Client: What is the target, and where does the binder sit?

Consultant: It is a bacterial ABC transporter substrate-binding protein, possibly just one domain. The site spans several helices and loops, including a long loop near the C-terminus. Every structure and effect here comes from computation, with no experimental confirmation.

Client: The target sequence is: MLAGRGSGEAAPSGPVVREETKSLDQLHREAKAEGGTLVVYAGGDTATQQDGNKAAFEKTFPGITVKMVVDYSKFHDARLDTQLATGTLVPDVVQLQTLQDFPRWKAEGALLPYKPAGFSRIHPAFKDSDGAWTGIFVDAFSIIHNTGQTGSAPPTTAADLLDPRWKGRIVSTFPNDDDAVLFLYKLIVDRYGWDWLARFVAQDVAWVRGTQEPADRVEAGTAAVALGTDGALVPGAGTNTRFVVPATDPFMAWAQRAAILKGAKHPAAAKLYLNWWLSEQTQSDFYMWPVRTDVAPPQGYRPIWEYRNANFAGFERFMGDRRLVEAFRQQLTLYVGEVHGAPSPGWLGLHPGR

The starting design, a 94-residue minibinder, is: EEIVLRFTYDDFIDYLRDLIRYFEDSDDEDAEDYVDQLRDMLRDLEEGDEDDRRRFIEYVGEPFYFRDEEEGGEERELTISIDGDRVVAVIRPV

Here is the predicted structure of the unmutated complex.
Amino acid sequence: MLAGRGSGEAAPSGPVVREETKSLDQLHREAKAEGGTLVVYAGGDTATQQDGNKAAFEKTFPGITVKMVVDYSKFHDARLDTQLATGTLVPDVVQLQTLQDFPRWKAEGALLPYKPAGFSRIHPAFKDSDGAWTGIFVDAFSIIHNTGQTGSAPPTTAADLLDPRWKGRIVSTFPNDDDAVLFLYKLIVDRYGWDWLARFVAQDVAWVRGTQEPADRVEAGTAAVALGTDGALVPGAGTNTRFVVPATDPFMAWAQRAAILKGAKHPAAAKLYLNWWLSEQTQSDFYMWPVRTDVAPPQGYRPIWEYRNANFAGFERFMGDRRLVEAFRQQLTLYVGEVHGAPSPGWLGLHPGR
Amino acid sequence: EEIVLRFTYDDFIDYLRDLIRYFEDSDDEDAEDYVDQLRDMLRDLEEGDEDDRRRFIEYVGEPFYFRDEEEGGEERELTISIDGDRVVAVIRPV
């Protein structure tokens, strides 16, 4: 019954979804009674990228096993659209960077509207007001640097990256291989012009696939600086990497979107999973920003919506305009070159979770 | 096992770039010809008015053969087809 909720653009229909009132313990018991299995399709660029979250969840909720399948969000989109079209749905939950798909899946009746405990506290920009999808954490891309190599003078703006000091010492994800990285580059090009990009390429930037590799190189000190990578706001003891929040230069952020599929085989486990993500403890423990307005970011940072240069509304608009994304990707490719190197995970969508 | 990926036309443009990159790095005998075909498809979709889209529809259905080196070099067949306003890529063992 794809048409059981909402029809036509002007008239709301369907029942009001109320915020969850069951405790995590009650939801845990329901998930176990269901069979104790959860399948999550997660956007990411390494097969192990979600291992920490999987382990933390399973430790918190004994008796639940999570099959966490990591692939680029764009391949999960195509895979999910096939499964929906053919009635062969696999995941219970999707959590993806491809923000534009969630309103489309909502309109197609593919999502199970659900409001976890704390939903009313999620910033309005980071949720669907009907509960068809919700943000679960805020990730952000900017400059990161190795403190041993930058000392008292790290780069803090895109213009700083043009300094000859950094020639041969910069790593970046191919922006034409990741739409969030692409958006950061678009913000920079909008501010500084295509001349900036030409000069940046002339810095002998090491271009790689995925955002984990740049982070690893900066931490190891084999690159001094990366552009278009996230990092912990409160670095662990002994780490070398620092994430830059520019004072006025653009950076970008987004809330990773999650939704329960209407045809999910394990809806109770899916509800438990979203309630875990939105719990005060999980929101406080995340290494960047929470989506909940009643959870403080780490000391020394403001809530993400208080940074005028974080551009999270702009990223949502960018992702919704697929022709603009493709046009900018093509233009940028003329400067950066075609993406090359081993895929991670799975090439051509062949091997999700690898 | 058969793998099926379903795209909007705009998102298929990005997938075409993935295919081109794959075959450019391939040492398959037919890879150069496949790249030429895929670039023609990409041009028609990127520049496309209604006539260009009609030409794209006429191209689809020709198979692309490759070895899946992540699965021990197993031979695969890729076909592209149209289903309404969507583009469907099917990858199956030969």
């Amino acid at each position: 019954m794809l048409a059981g909720r909402g029809s036509g653009e002007a008239a709301p229909s369907g029942p009001v979804v109320r915020e969850e009132t069951k405790s995590l313990d009650q939801l845990h018991r329901e998930a176990k009674a269901e069979g104790g299995t959860l399948v999550v399709y997660a956007g990411g660029d390494t097969a192990t990228q979600q291992d920490g979250n999987k382990a933390a969840f399973e430790k918190t909720f004994p008796g639940i096993t999570v099959k966490m399948v990591v692939d680029y969000s764009k391949f999960h989109d195509a895979r999910l659209d096939t499964q929906l079209a053919t009635g062969t749905l696999v995941p219970d939950v999707v959590q993806l960077q491809t923000l534009q798909d969630f309103p489309r899946w909502k309109a197609e009746g593919a999502l199970l509207p659900y409001k976890p405990a704390g939903f009313s506290r999620i910033h309005p920009a980071f949720k669907d007001s009907d509960g068809a999808w919700t943000g679960i954490f805020v990730d952000a891309f900017s400059i990161i640097h190795n403190t041993g190599q930058t000392g008292s003078a790290p780069p803090t703006t895109a213009a700083d990256l043009l300094d000859p000091r950094w020639k041969g010492r910069i790593v970046s994800t191919f922006p034409n291989d990741d739409d969030a990285v692409l958006f950061l580059y678009k913000l920079i090009v909008d501010r500084y012009g295509w001349d900036w990009l030409a000069r940046f390429v002339a810095q002998d930037v090491a271009w790689v696939r995925g955002t984990q590799e740049p982070a690893d190189r900066v931490e190891a000190g084999t690159a001094a600086v990366a552009l278009g990578t996230d990092g912990a706001l409160v670095p662990g003891a002994g780490t070398n990497t620092r994430f830059v929040v520019p004072a006025t230069d653009p950076f970008m952020a987004w809330a990773q979107r999650a939704a329960i599929l209407k045809g999910a085989k394990h809806p109770a486990a899916a509800k438990l999973y979203l309630n875990w993500w939105l719990s005060e403890q999980t929101q406080s423990d995340f290494y960047m920003w929470p989506v909940r307005t009643d959870v403080a970011p780490p000391q020394g940072y403001r809530p993400i919506w208080e940074y005028r240069n974080a551009n999270f509304a702009g990223f949502e608009r960018f992702m919704g305009d697929r022709r603009l994304v493709e046009a900018f990707r093509q233009q940028l490719t003329l400067y950066v070159g075609e993406v090359h190197g081993a895929p991670s995970p799975g090439w051509l969508g062949l091997h999700p979770g690898r | 096992e058969e793998i099926v990926l379903r795209f909007t036309y705009d998102d298929f443009i990005d997938y075409l770039r993935d295919l081109i990159r794959y075959f450019e790095d391939s040492d398959d005998e037919d890879a150069e010809d496949y790249v030429d075909q895929l670039r023609d498809m990409l041009r028609d979709l990127e520049e496309g008015d209604e006539d260009d889209r009609r030409r794209f529809i006429e191209y689809v259905g020709e198979p692309f053969y490759f070895r899946d080196e992540e699965e021990g070099g197993e031979e695969r067949e890729l076909t592209i087809s149209i289903d309404g306003d969507r583009v469907v890529a099917v990858i199956r063992p030969v």

I'm deciding whether to order E70D. Does it bind better or worse than this baseline?

Consultant: Far worse, by prediction. The binder's E70 lies in a loop, against the target's H351. Aspartate keeps the charge on a shorter side chain, yet the variant cannot be placed reliably on the target. That modest contact doesn't explain so large a drop. The baseline stays.

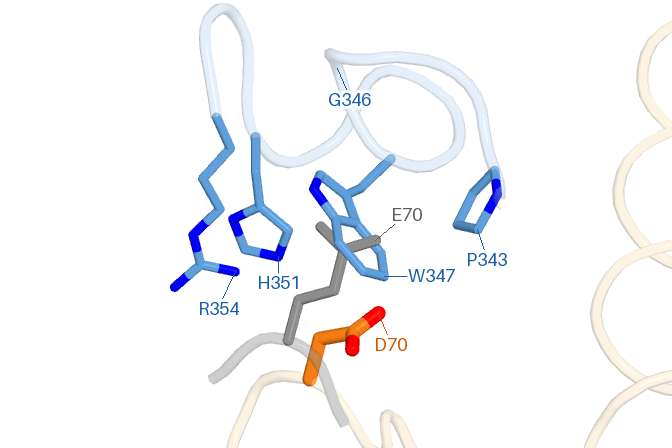
E70D near the target's W347, H351 and R354, with the old side chain gray, the new one orange and target residues blue. These views use one predicted model apiece and draw its polar contacts as dashes; the text counts only contacts that most of the models share.

Client: Is binding lower or higher after D25Q/D68R?

Consultant: Predicted binding is much lower, with no dependable docking. The binder's D25, in its first helix, only grazes the target's H340, while D68, on its second strand, hydrogen-bonds to the target's H351. A long, positive arginine may disrupt that bond, but the two substitutions can't be separated. Neither is kept.

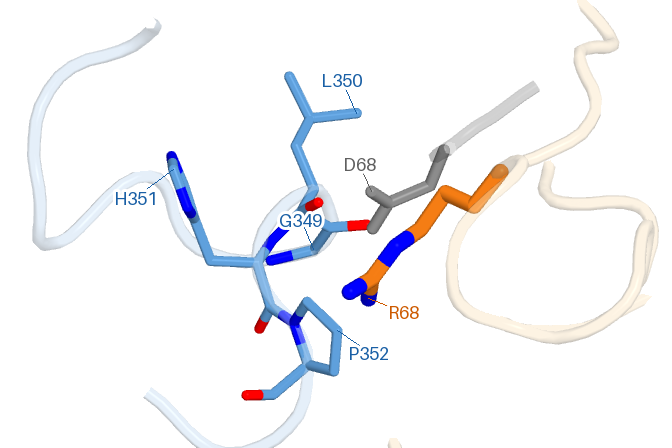
D68R beside the target's L350 and H351.

Client: Is L5F/D10N likely to hurt the interaction?

Consultant: No, the predicted interaction stays about the same. On the binder's first strand, L5 rests against the target's A78 and R79, and phenylalanine also reaches F75 and G349. In the first helix, D10 skims the target's R322 and R323, whereas asparagine leans on R322. Meanwhile the binder's Y15 loses its contact and hydrogen bond with the target's L348, so gains and losses may cancel. The baseline is unchanged.

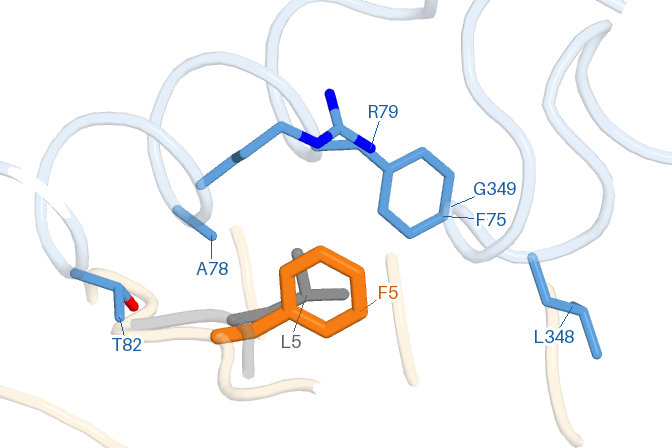
L5F among the target's F75, A78, R79 and G349.

Client: Assess whether R21Q is likely to gain or lose affinity.

Consultant: Likely neither; modelled affinity holds. The binder's R21, in the first helix, touches the target's V339 but sits near the like-charged R209. Glutamine removes that repulsion, keeps V339, and adds contact with H340 and a hydrogen bond to the G341 backbone. However, the binder's Y15 loses its bond to the target's L348 backbone, perhaps offsetting this. Arginine stays.

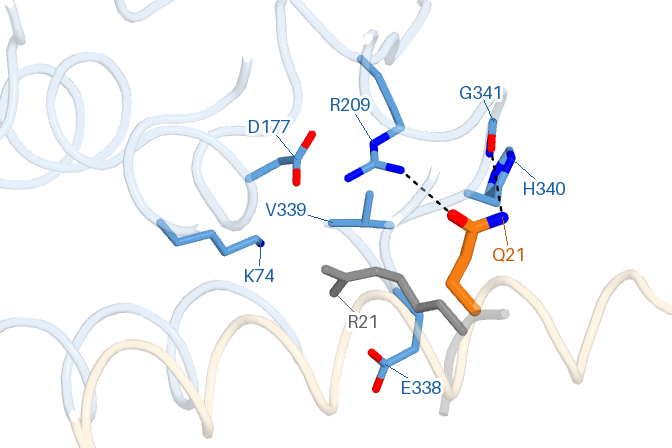
R21Q near the target's R209, V339, H340 and G341.

Client: Would D11A/E46I bind better or worse than the baseline?

Consultant: Neither, it is predicted to be about the same. The binder's D11, in the first helix, forms a salt bridge with the target's R322 but lies near the acidic D101; alanine gives up both. E46, in the second helix, touches the target's Q330 and sits near the like-charged E326, while isoleucine rests on both without repulsion. The effects may balance, or both may be small. The pair isn't carried forward.

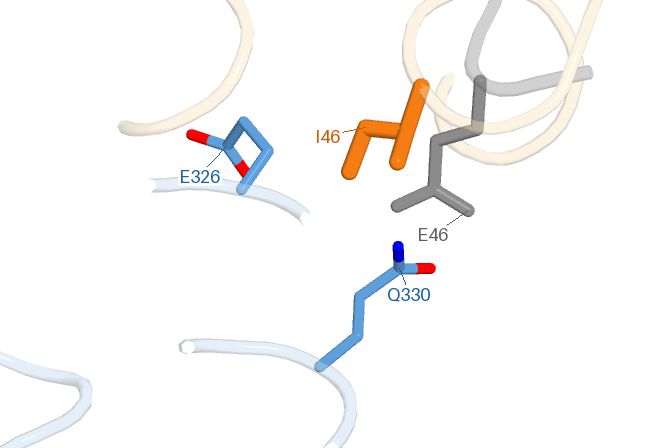
E46I against the target's E326 and Q330.

Client: Does R17H leave binding lower or higher?

Consultant: Higher, according to the prediction. The binder's R17, in the first helix, makes a salt bridge with the target's E326 and touches Q330. Histidine trades the salt bridge for hydrogen bonds to both and still lies against Q330. A compact polar ring plausibly fits this helical face better than a long, flexible charge. R17H joins the baseline.

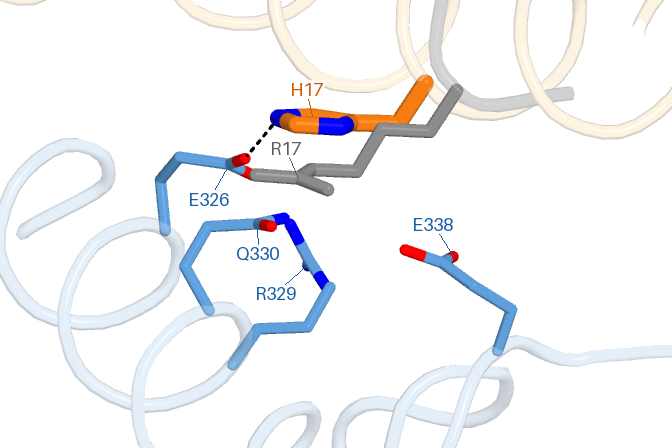
R17H facing the target's E326 and Q330.

Client: Is R6M likely to weaken the interaction?

Consultant: Yes, it is predicted to hurt. The binder's R6, on the first strand, lies across the target's D81, T82 and A85, with backbone-mediated hydrogen bonds to A78 and T82. Methionine preserves all of these, and the binder's E70 even gains contact with the target's W347, so the contacts don't explain the loss. Arginine's charge near D81 may matter, though no salt bridge appears. R6 stays.

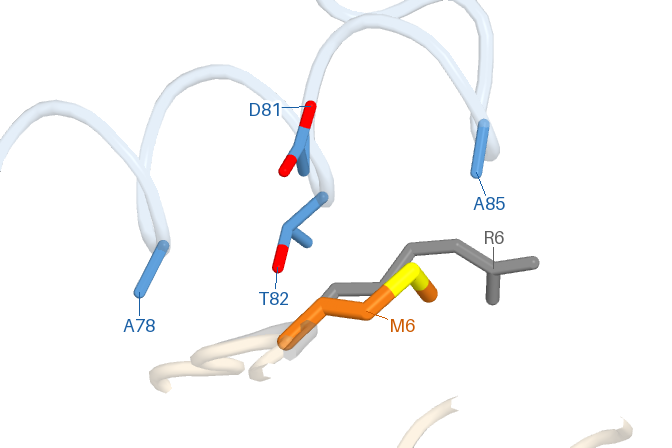
R6M alongside the target's A78, D81, T82 and A85.

Client: Does R6W stand to gain or lose affinity?

Consultant: It is expected to lose a great deal, and no convincing complex emerges. Tryptophan is bulky and rigid, so it may not fit where the strand runs close to the target's helix. Like methionine, it also removes the charge. The baseline keeps arginine.

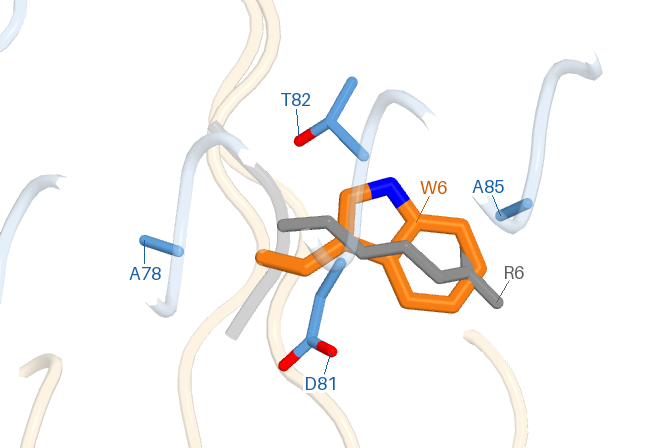
R6W by the target's A78, D81, T82 and A85.

Client: If I order D10N by itself, is it better or worse than the baseline?

Consultant: Worse; predicted binding drops. In this baseline, the binder's D10 touches the target's R322 and forms a salt bridge with R323. Asparagine keeps only the R322 contact. Elsewhere, the binder's Y15 and L19 slip off the target's L348, although R21 gains a salt bridge with the target's D177. Losing an acid beside these arginines, and the looser packing, may both contribute. The earlier neutral result included L5F and lacked H17, so it isn't the same comparison. D10 stays.

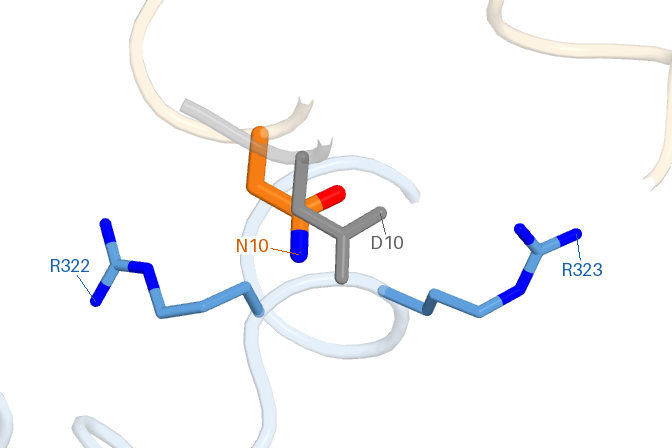
D10N next to the target's R322 and R323.

Client: Is binding lower or higher with F66G?

Consultant: Far lower in the prediction, which finds no trustworthy bound arrangement. The binder's F66, on the second strand, nestles against the target's W347 and L350. Glycine removes that hydrophobic surface and tends to destabilize strands, so both interface and fold could suffer. F66 is retained.

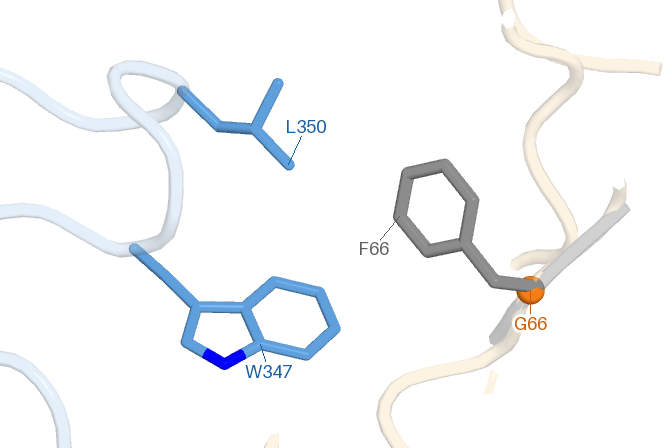
F66G, laid onto the earlier design's pose, near the target's W347 and L350.

Client: Could Y15W harm the interaction?

Consultant: Yes, severely by prediction; the binder no longer has a well-defined placement. Its Y15, in the first helix, sits against the target's F75 and L348 and hydrogen-bonds to the L348 backbone. Tryptophan is larger and lacks the hydroxyl, so the likely reading is that being aromatic isn't enough in this space. Tyrosine stays.

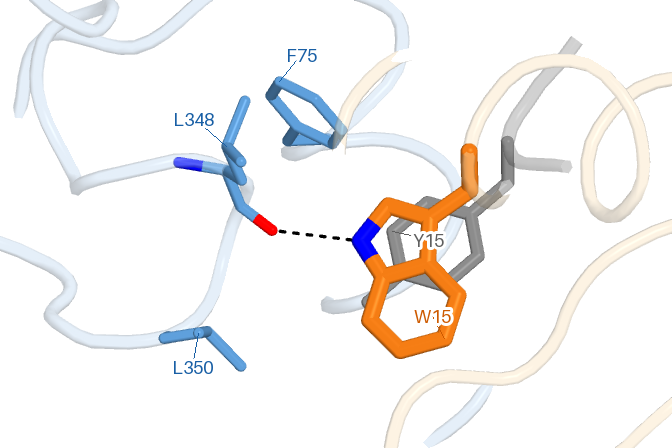
Y15W among the target's F75, L348 and L350.

Client: Assess E46F for a gain or loss of affinity.

Consultant: It is predicted to gain. The binder's E46 sits near the target's like-charged E326. Phenylalanine removes that repulsion and spreads across R323, E326, A327 and Q330, with a backbone-mediated hydrogen bond to R323. The binder's H17 also settles against the target's E326 and R329. Even charged side chains have nonpolar stems that a ring can cover. That breadth may be what isoleucine lacked, though it was paired with D11A. E46F joins the baseline.

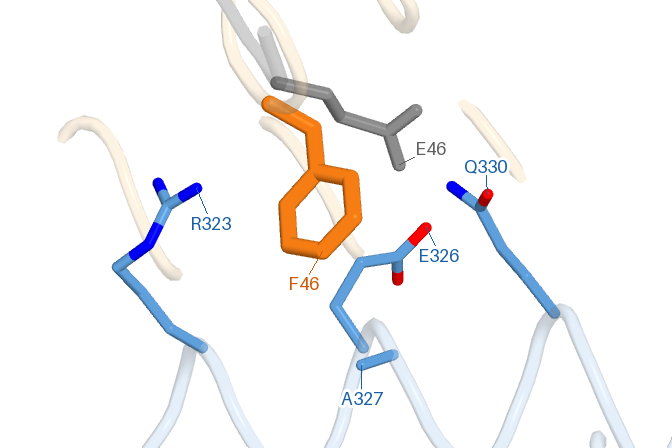
E46F across the target's R323, E326, A327 and Q330.

Client: Does E70D/E71D bind better or worse than that?

Consultant: Better; computed binding improves. In the binder's loop, E70 touches the target's W347 and H351, whereas D70 hydrogen-bonds to the W347 backbone and makes a backbone-mediated bond with R354. D71 keeps E71's contact with H351 and salt bridge with R354. Shortening both may let the loop sit closer. But E70D alone fared very badly in the starting design, so its effect seems to depend on E71D, the intervening substitutions, or both. The pair is carried forward together.

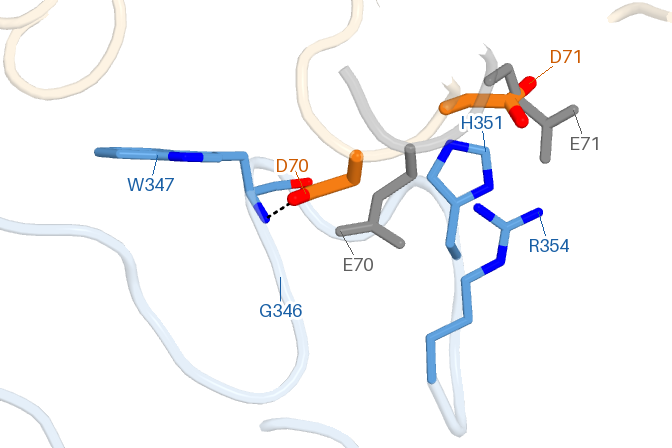
E70D/E71D near the target's W347, H351 and R354.

Client: Is binding lower or higher after D68W/R86Q?

Consultant: Much lower by prediction, with the docking left uncertain. The binder's D68 touches and hydrogen-bonds to the target's H351, an arrangement tryptophan could crowd. R86, on the fourth strand, forms a salt bridge with the target's E108 while near the like-charged R104; glutamine removes that charge. Either substitution could be responsible, and neither is kept.

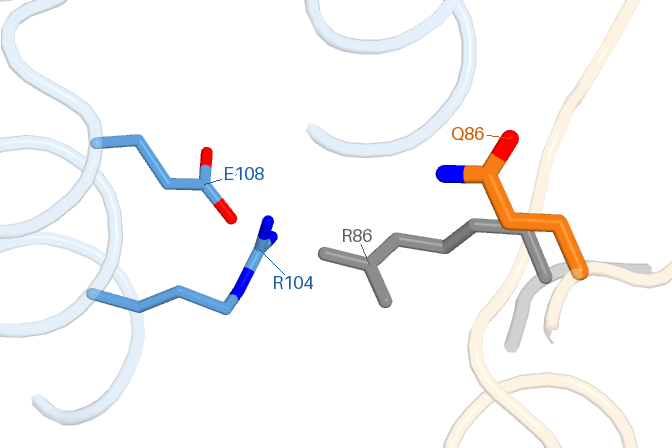
R86Q, laid onto the earlier design's pose, near the target's R104 and E108.

Client: Is D10G likely to hurt the interaction?

Consultant: Yes, the prediction is that it does. The binder's D10 now rests against the target's R322, which glycine hardly reaches. Farther away, the binder's D14 and D71 lose salt bridges with the target's K74 and R354, and D70 loses its bond to the W347 backbone. Glycine may loosen the helix and, like asparagine, removes an acid from a basic neighborhood. D10 stays.

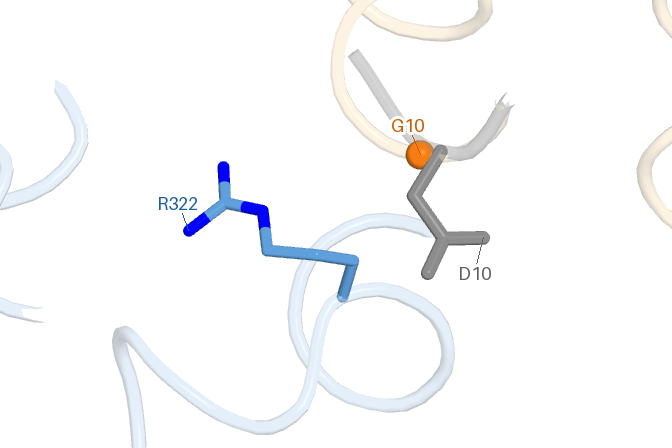
D10G beside the target's R322.

Client: Which design is best overall?

Consultant: The one carrying R17H/E46F/E70D/E71D, which is predicted to bind far better than the start, with a confidently modelled interface.

Its sequence is: EEIVLRFTYDDFIDYLHDLIRYFEDSDDEDAEDYVDQLRDMLRDLFEGDEDDRRRFIEYVGEPFYFRDEDDGGEERELTISIDGDRVVAVIRPV

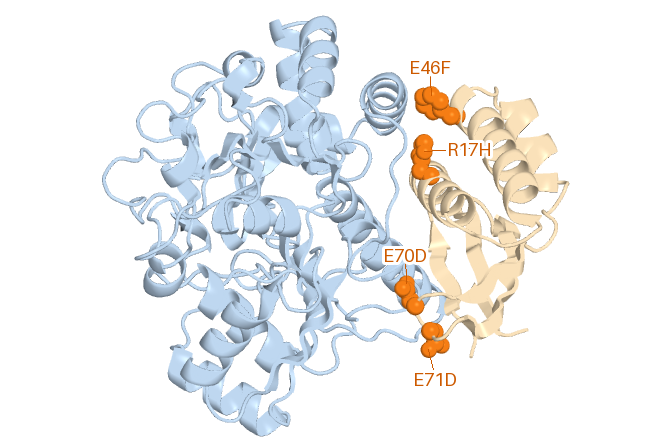
The final complex, with the target pale blue, the binder pale orange and side chains that differ from the start as orange spheres.

Client: What does this target want from a binder?

Consultant: The predictions favor hydrophobic coverage of the target's F75, W347, L348 and L350, supplied by the binder's Y15 and F66 alongside I3, L19, Y22 and I91. Against the target's helix from R323 to Q330, they favor a compact hydrogen-bonding ring at binder position 17 and a broad aromatic at 46.

They also favor keeping the binder's R6 along the target's D81 and T82, and its D10 near the target's R322. Aspartates at binder positions 70 and 71 suit the target's W347, H351 and R354 as a pair, in this background. The binder's D68 looks worth keeping, although it was never changed alone.

They argue against tryptophan at binder positions 6 and 15, glycine at 10 and 66, and neutralizing 6 or 10 on its own. Relieving a charge repulsion is no guarantee of a predicted gain, and even a conservative substitution needs judging in the design that will carry it.